# Nanobody design against an AraC family regulator

The target is an AraC family transcriptional regulator from Paenibacillus macquariensis.

Target sequence: TFANQDSNLVLQLLQEMDQQAGQMNRVVAIAQEFIMEHYNEDSTLGKVSGIVHLSEGYFSTLFSNAVGETFKEFVTKVRMKKAMESMKKEPYLKIYEIAERTGYASTEHFSRVFKKATGVSPNQFMRSVSK

Starting nanobody, numbered sequentially along the chain: QVQLVESGGGLVQAGGSLRLSCAASGRTSSIATMGWFRQAPGKEREFVAAILLKVGFTYYADSVKGRFTISRDNAKNTVYLQMNSLKPEDTAVYYCAAEEPTDDDDDDEPYEYWGQGTQVTVSS

Backbone model:
Amino acid sequence: TFANQDSNLVLQLLQEMDQQAGQMNRVVAIAQEFIMEHYNEDSTLGKVSGIVHLSEGYFSTLFSNAVGETFKEFVTKVRMKKAMESMKKEPYLKIYEIAERTGYASTEHFSRVFKKATGVSPNQFMRSVSK
Amino acid sequence: QVQLVESGGGLVQAGGSLRLSCAASGRTSSIATMGWFRQAPGKEREFVAAILLKVGFTYYADSVKGRFTISRDNAKNTVYLQMNSLKPEDTAVYYCAAEEPTDDDDDDEPYEYWGQGTQVTVSS
Repeated sequence: TFANQDSNLVLQLLQEMDQQAGQMNRVVAIAQEFIMEHYNEDSTLGKVSGIVHLSEGYFSTLFSNAVGETFKEFVTKVRMKKAMESMKKEPYLKIYEIAERTGYASTEHFSRVFKKATGVSPNQFMRSVSK
Repeated sequence: QVQLVESGGGLVQAGGSLRLSCAASGRTSSIATMGWFRQAPGKEREFVAAILLKVGFTYYADSVKGRFTISRDNAKNTVYLQMNSLKPEDTAVYYCAAEEPTDDDDDDEPYEYWGQGTQVTVSS
């Protein structure tokens, strides 16, 4: 009857929606994995959107909706986490070396971003973790 | 002005656990880092653990790594120190401390704000 046909159609639609959701989850997971390996490079958004065969604009919207923050915000967070881990593991490194390793050509730019993200300057953090 | 109040100290047998709390009040939005220090009788105060409040990054003294965990609840302006596998050597007065950010390259002064301390005694 109509009830049986409607139920079957609804199940088909739910299955198709689940497959699409799974594919979008994979796109986001690929992007996050790429960022974890390439966070220190230029043009990361362009590279990832190219890998998943999406326009930069569409990919940016997809990513921010799925992750809850923009692509740039996520990359910055990864860079700052890697910077803090490097400072803790290798307290003898100079700030410019850490900036370079995390994708910043300017130590001044790195320090500004680091303080905004963590609440302390790189020098203050480095002294704290060396104790 | 920031005020820090510790709680949770007490007497515990070796191998046991305690959780310390430090509640911050006053101008707490200016605090970047909170931490724990301890001082045993006749010894100098020593660093135990700290956490950057904005991002939750933690670091520890070697003597407590793997046994102690510092954590935060920013909504309550409170940090915690979970102390597991306690040893008699952990017996001390434990102090909460807090530090504001500084941009001064030559500013090496440690934490500006301190609690009154809470006693932890670990019996064998």

All structures and outcomes here come from computation, not measurement.

## Step 1: T58Y/D105L

The binder's T58, in CDR2, grazes target K88, while D105, in CDR3, hydrogen-bonds to target N123 and, through its backbone, R127. What does T58Y/D105L do?

Prediction: The modelled interface deteriorates, and the starting design remains the current lead. No reliable pose emerges to show which mutation is responsible.

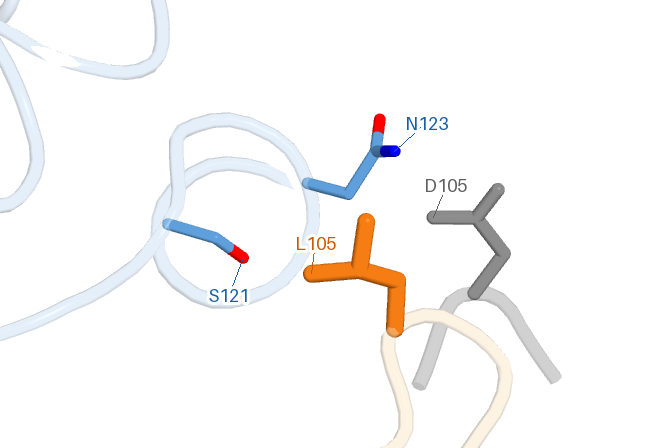
D105L overlaid on the earlier pose, with the old side chain gray, the new one orange, and target S121 and N123 blue. Throughout, dashed lines are the polar contacts of just the one model drawn; a bond that most other predictions lack is treated as absent in the text.

## Step 2: T102Y/D105S

In CDR3, T102 rests against target Q124 and hydrogen-bonds to it through the backbone. How does T102Y/D105S fare, given D105's bonds to target N123 and R127?

Prediction: It comes out ahead and becomes the current lead. Y102 keeps threonine's contacts, while S105 has no lasting partner. Binder D104 gains hydrogen bonds to target S121 and N123, and binder L52 reaches target V120, so the benefit may be indirect.

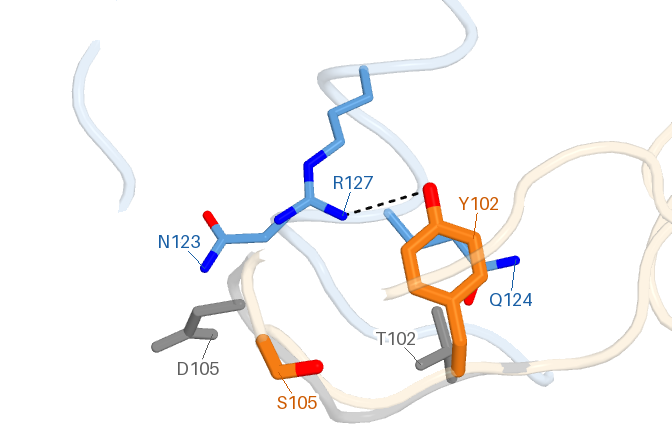
T102Y/D105S beside target N123, Q124 and R127.

## Step 3: V55I/E100S

V55 in CDR2 leans on target M84, and the backbone of E100 in CDR3 hydrogen-bonds to target Q124. What follows from V55I/E100S?

Prediction: A large predicted loss follows, with no dependable pose. Isoleucine may crowd a snug contact, or serine may alter the loop's shape.

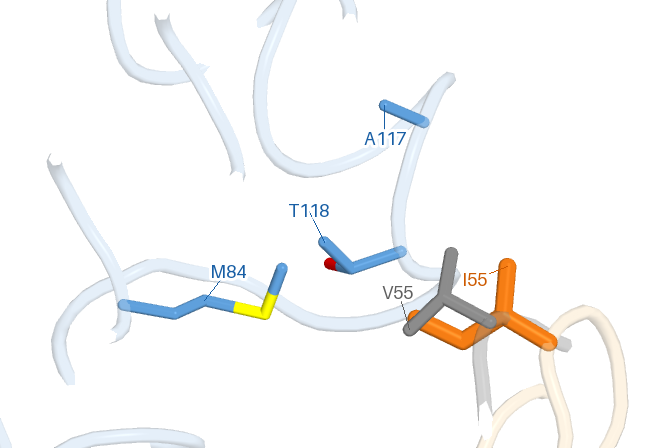
V55I beside target M84, A117 and T118.

## Step 4: F57I/Y102T

F57 in CDR2 lies against target M84, E85, K88 and F125, while binder Y102 holds target Q124. Does F57I/Y102T help or hurt?

Prediction: It is expected to hurt badly, and the binder's placement becomes uncertain. Threonine already served at 102 in the starting design, so suspicion falls mainly on losing the broad ring at 57.

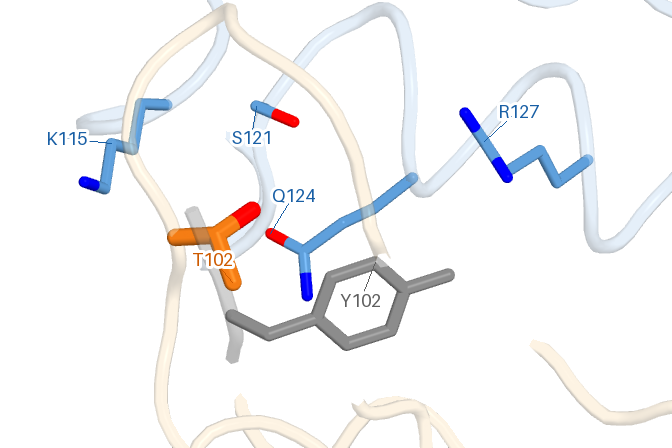
Y102T beside target K115, S121, Q124 and R127.

## Step 5: T33I/L52F

T33 in CDR1 only brushes target V120, while L52 in CDR2 meets target T118, V120 and F125. What happens with T33I/L52F?

Prediction: The modelled interface improves, and both mutations join the current lead. I33 settles against target V120, and F52 covers V120, F125 and V129. More nonpolar surface probably suits this hydrophobic patch, though neither mutation is tested alone.

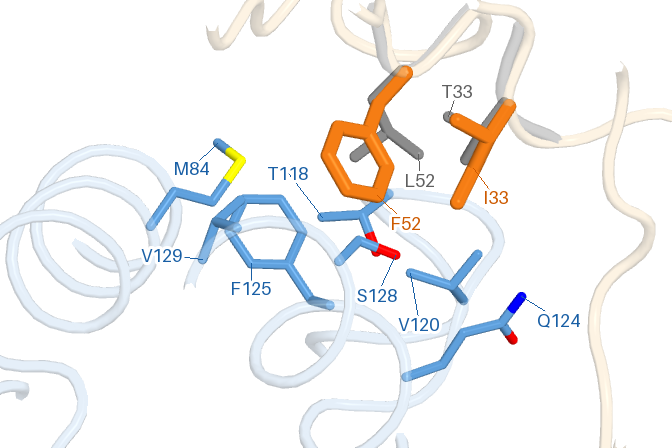
T33I/L52F with target residues including V120, F125 and V129.

## Step 6: F57L/D104L

Binder F57 now contacts target M84, K88 and F125. D104 in CDR3 hydrogen-bonds to target S121 and touches N123. Where does F57L/D104L land?

Prediction: It comes out far behind, without a trustworthy pose. Leucine offers neither a flat ring nor a hydrogen-bonding side chain, so either replacement could be costly.

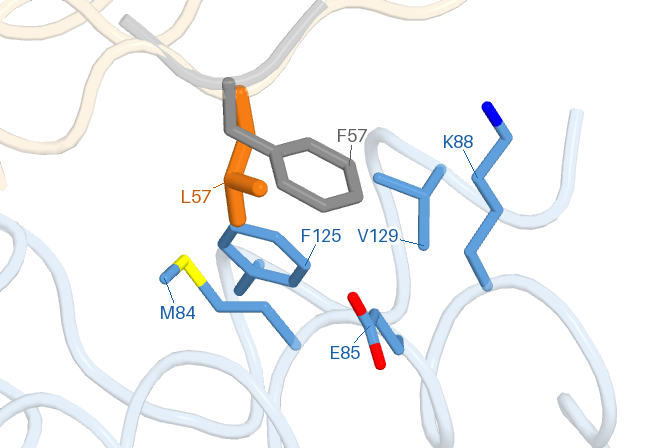
F57L overlaid on the earlier pose, near target M84, K88 and F125.

## Step 7: F57W/E100Q

Binder F57 sits on the same patch, and binder E100 reaches target Q124 through its backbone. What is the effect of F57W/E100Q?

Prediction: The modelled interface deteriorates sharply, leaving no clear arrangement. Tryptophan may be too bulky, although removing the charge at 100 could also matter.

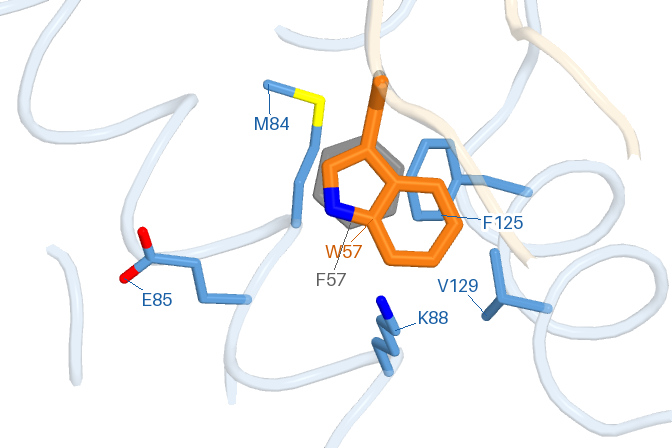
F57W overlaid on the earlier pose, near target M84, K88 and F125.

## Step 8: A32D/F52Q

A32 in CDR1 skims target G119 and V120, while binder F52 covers target V120, F125 and V129. How does A32D/F52Q compare?

Prediction: The predicted loss is large, and the binder cannot be placed reliably. Polar groups probably pay a price for shedding water beside this hydrophobic surface.

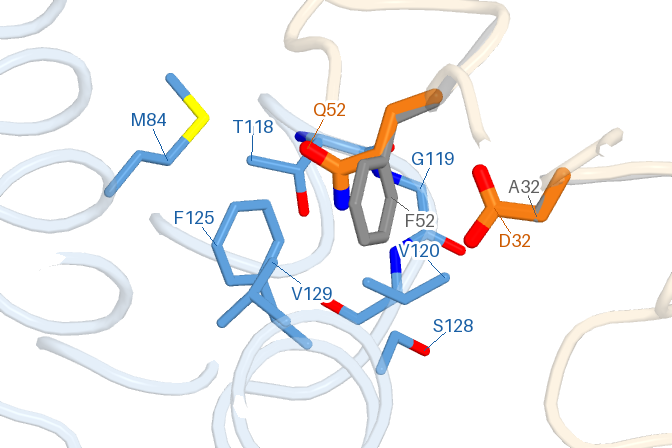
A32D/F52Q overlaid on the earlier pose, near target G119, V120, F125 and V129.

## Step 9: K54I/Y111L

K54 in CDR2 hydrogen-bonds to the backbone of target K116 and lies along T118. Y111 in CDR3 has no consistent target contact. What does K54I/Y111L bring?

Prediction: It comes out behind. I54 still touches target T118 but loses the hydrogen bond, a plausible cause. L111 remains without a partner, though it could affect loop shape.

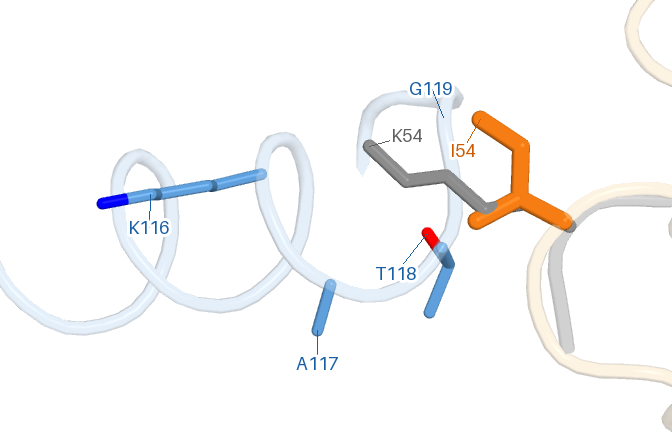
K54I beside target K116, A117, T118 and G119.

## Step 10: F52Y/Y102T

Binder F52 occupies the target's V120 patch, and binder Y102 now hydrogen-bonds to target R127 as well as Q124. What about F52Y/Y102T?

Prediction: The pair is expected to hurt greatly, and no convincing pose appears. Tyrosine may bury a hydroxyl among nonpolar groups, while threonine offers less surface at 102.

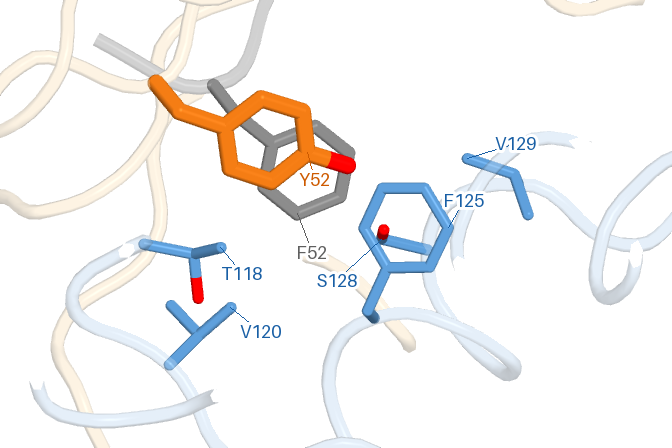
F52Y beside target V120, F125 and V129.

## Step 11: F52Y/T58N

Binder F52 faces target V120, F125 and V129, while binder T58 just reaches target K88. How does F52Y/T58N turn out?

Prediction: It falls far behind, again with uncertain placement. Two large losses sharing F52Y suggest that the hydroxyl is unwelcome, without proving it.

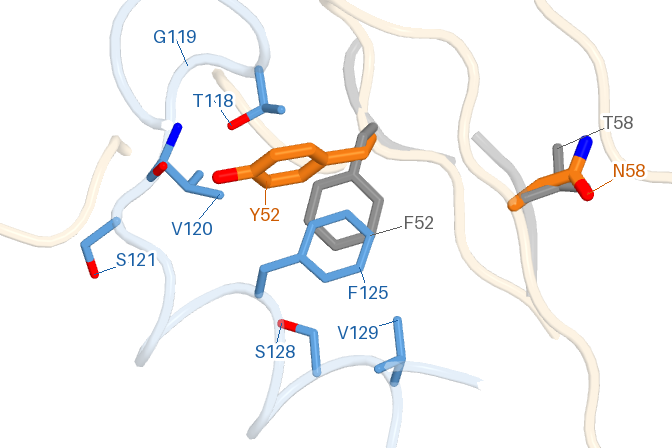
F52Y/T58N overlaid on the earlier pose, near target V120, F125 and V129.

## Step 12: E99F/Y102S

E99 in CDR3 hydrogen-bonds to target Q124, and binder Y102 engages target Q124 and R127. What comes of E99F/Y102S?

Prediction: The result is a steep predicted loss with no settled pose. Phenylalanine cannot replace glutamate's hydrogen bond, and removing the ring at 102 may add to the cost.

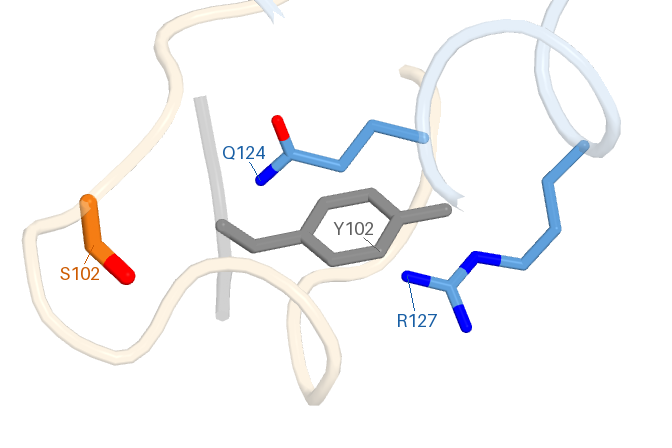
Y102S beside target Q124 and R127.

## Step 13: A32K/P101T

Binder A32 lightly touches target G119 and V120, and P101 in CDR3 brushes target G119 and Q124. What does A32K/P101T change?

Prediction: The modelled interface deteriorates severely, and no pose is credible. Such faint contacts do not explain this, but alanine's small size or proline's rigidity may matter.

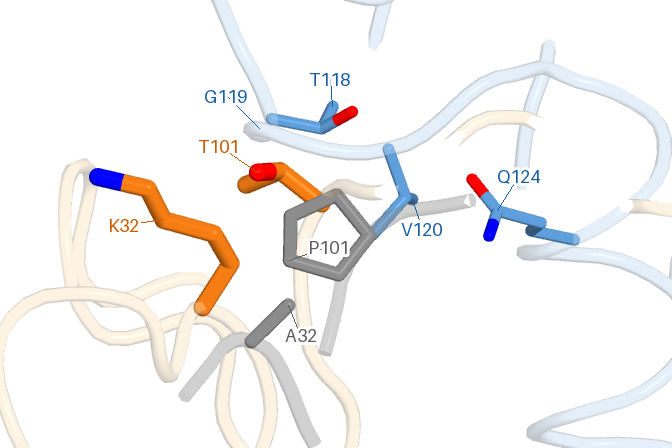
A32K/P101T beside target T118, G119, V120 and Q124.

## Step 14: F52G/T58D

Binder F52 spans target V120, F125 and V129, and binder T58 borders target K88. How does F52G/T58D perform?

Prediction: It comes out far behind, lacking a well-defined pose. Glycine removes the side chain entirely, probably uncovering the hydrophobic patch, and aspartate may contribute too.

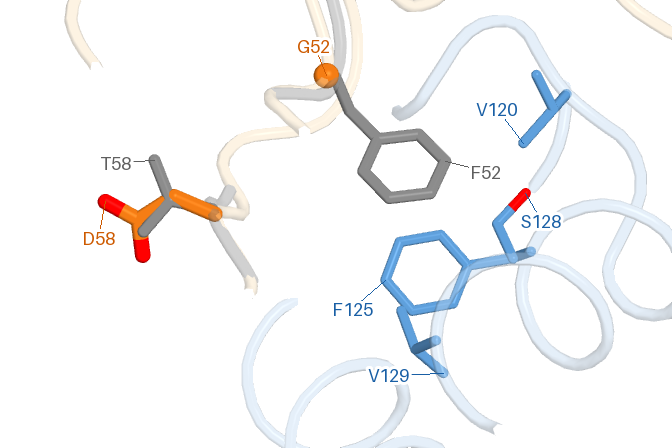
F52G/T58D overlaid on the earlier pose, near target V120, F125 and V129.

## Step 15: E99Q/P110G

Binder E99 hydrogen-bonds to target Q124, while P110 in CDR3 has no regular partner. Does E99Q/P110G help or hurt?

Prediction: It is expected to help, and it becomes the current lead. Q99 keeps the hydrogen bond, and G110 grazes target K131. These small contact changes leave the gain unexplained.

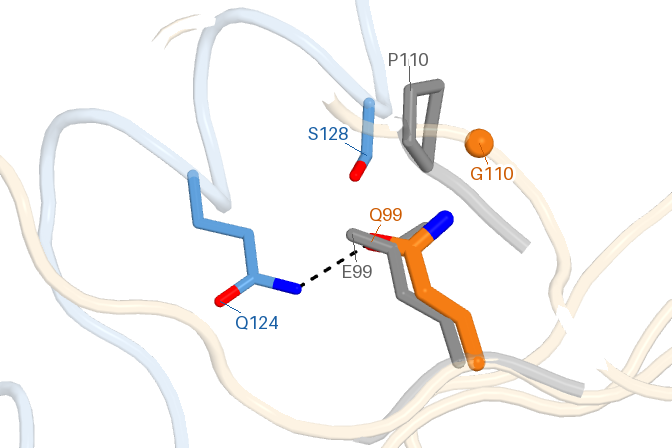
E99Q/P110G with target Q124 and S128.

## Step 16: I33L/Y102S

Binder I33 now only skims target Q124 and S128, while binder Y102 rests on target Q124 and bonds to it and R127. Where does I33L/Y102S stand?

Prediction: It brings a predicted loss. L33 brushes target S128, and S102 hydrogen-bonds to both Q124 and R127 but no longer lies against Q124. Hydrogen bonds may not make up for the missing ring, though L33 could share the blame.

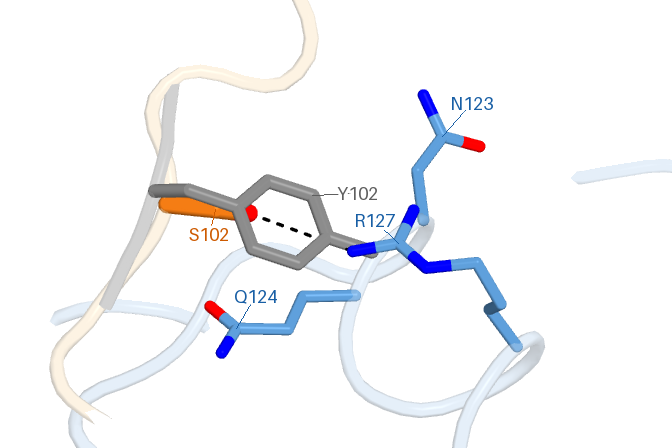
Y102S beside target N123, Q124 and R127.

## Step 17: F57W/T58D

Binder F57 contacts target M84, K88 and F125, with binder T58 at the edge of K88. What results from F57W/T58D?

Prediction: The modelled interface deteriorates greatly. W57 keeps those partners and adds target E85, but D58 has no stable contact, and binder Y102 loses its bond to target R127. The larger ring may shift the binder, or the new charge may be unfavorable.

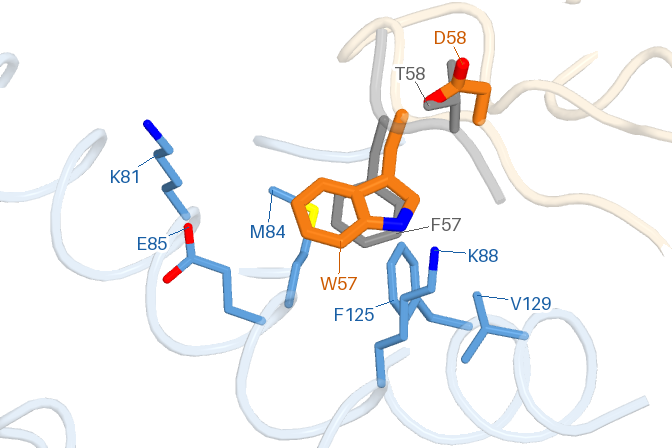
F57W/T58D beside target M84, E85, K88 and F125.

## What the target wants

The best design comes from step 15. It carries T33I/L52F/E99Q/T102Y/D105S/P110G and comes out far ahead of the start in the prediction, with a confidently modelled interface.

Final sequence: QVQLVESGGGLVQAGGSLRLSCAASGRTSSIAIMGWFRQAPGKEREFVAAIFLKVGFTYYADSVKGRFTISRDNAKNTVYLQMNSLKPEDTAVYYCAAQEPYDDSDDDEGYEYWGQGTQVTVSS

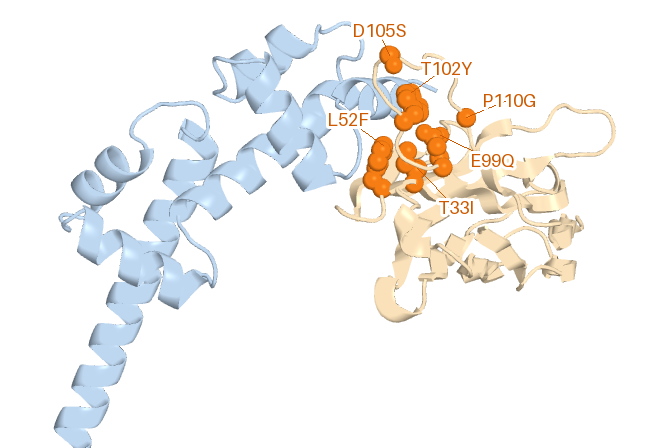
The final complex, with the target pale blue, the binder pale orange and side chains that differ from the start as orange spheres.

In CDR2, the predictions favor phenylalanine at 52, against target V120, F125 and V129, and at 57, against target M84, K88 and F125. Around them, the binder keeps a compact valine at 55 on target M84 and T118, lysine at 54 bonding to the backbone of target K116, and an unvaried tyrosine at 59 on target S128 and V129.

In CDR3, they favor polar contacts. The binder's Q99 and the backbones of E100 and Y102 hydrogen-bond to target Q124. Y102 also lays its ring on that residue and bonds to target R127, while binder D104 bonds to target S121.

The predictions disfavor polar or tiny residues at binder position 52, aliphatic or larger ones at 57, small ones at 102, charge at 32, and hydrophobic replacements at 54, 99 and 104. Because every mutation comes paired with another, each of these preferences remains an inference.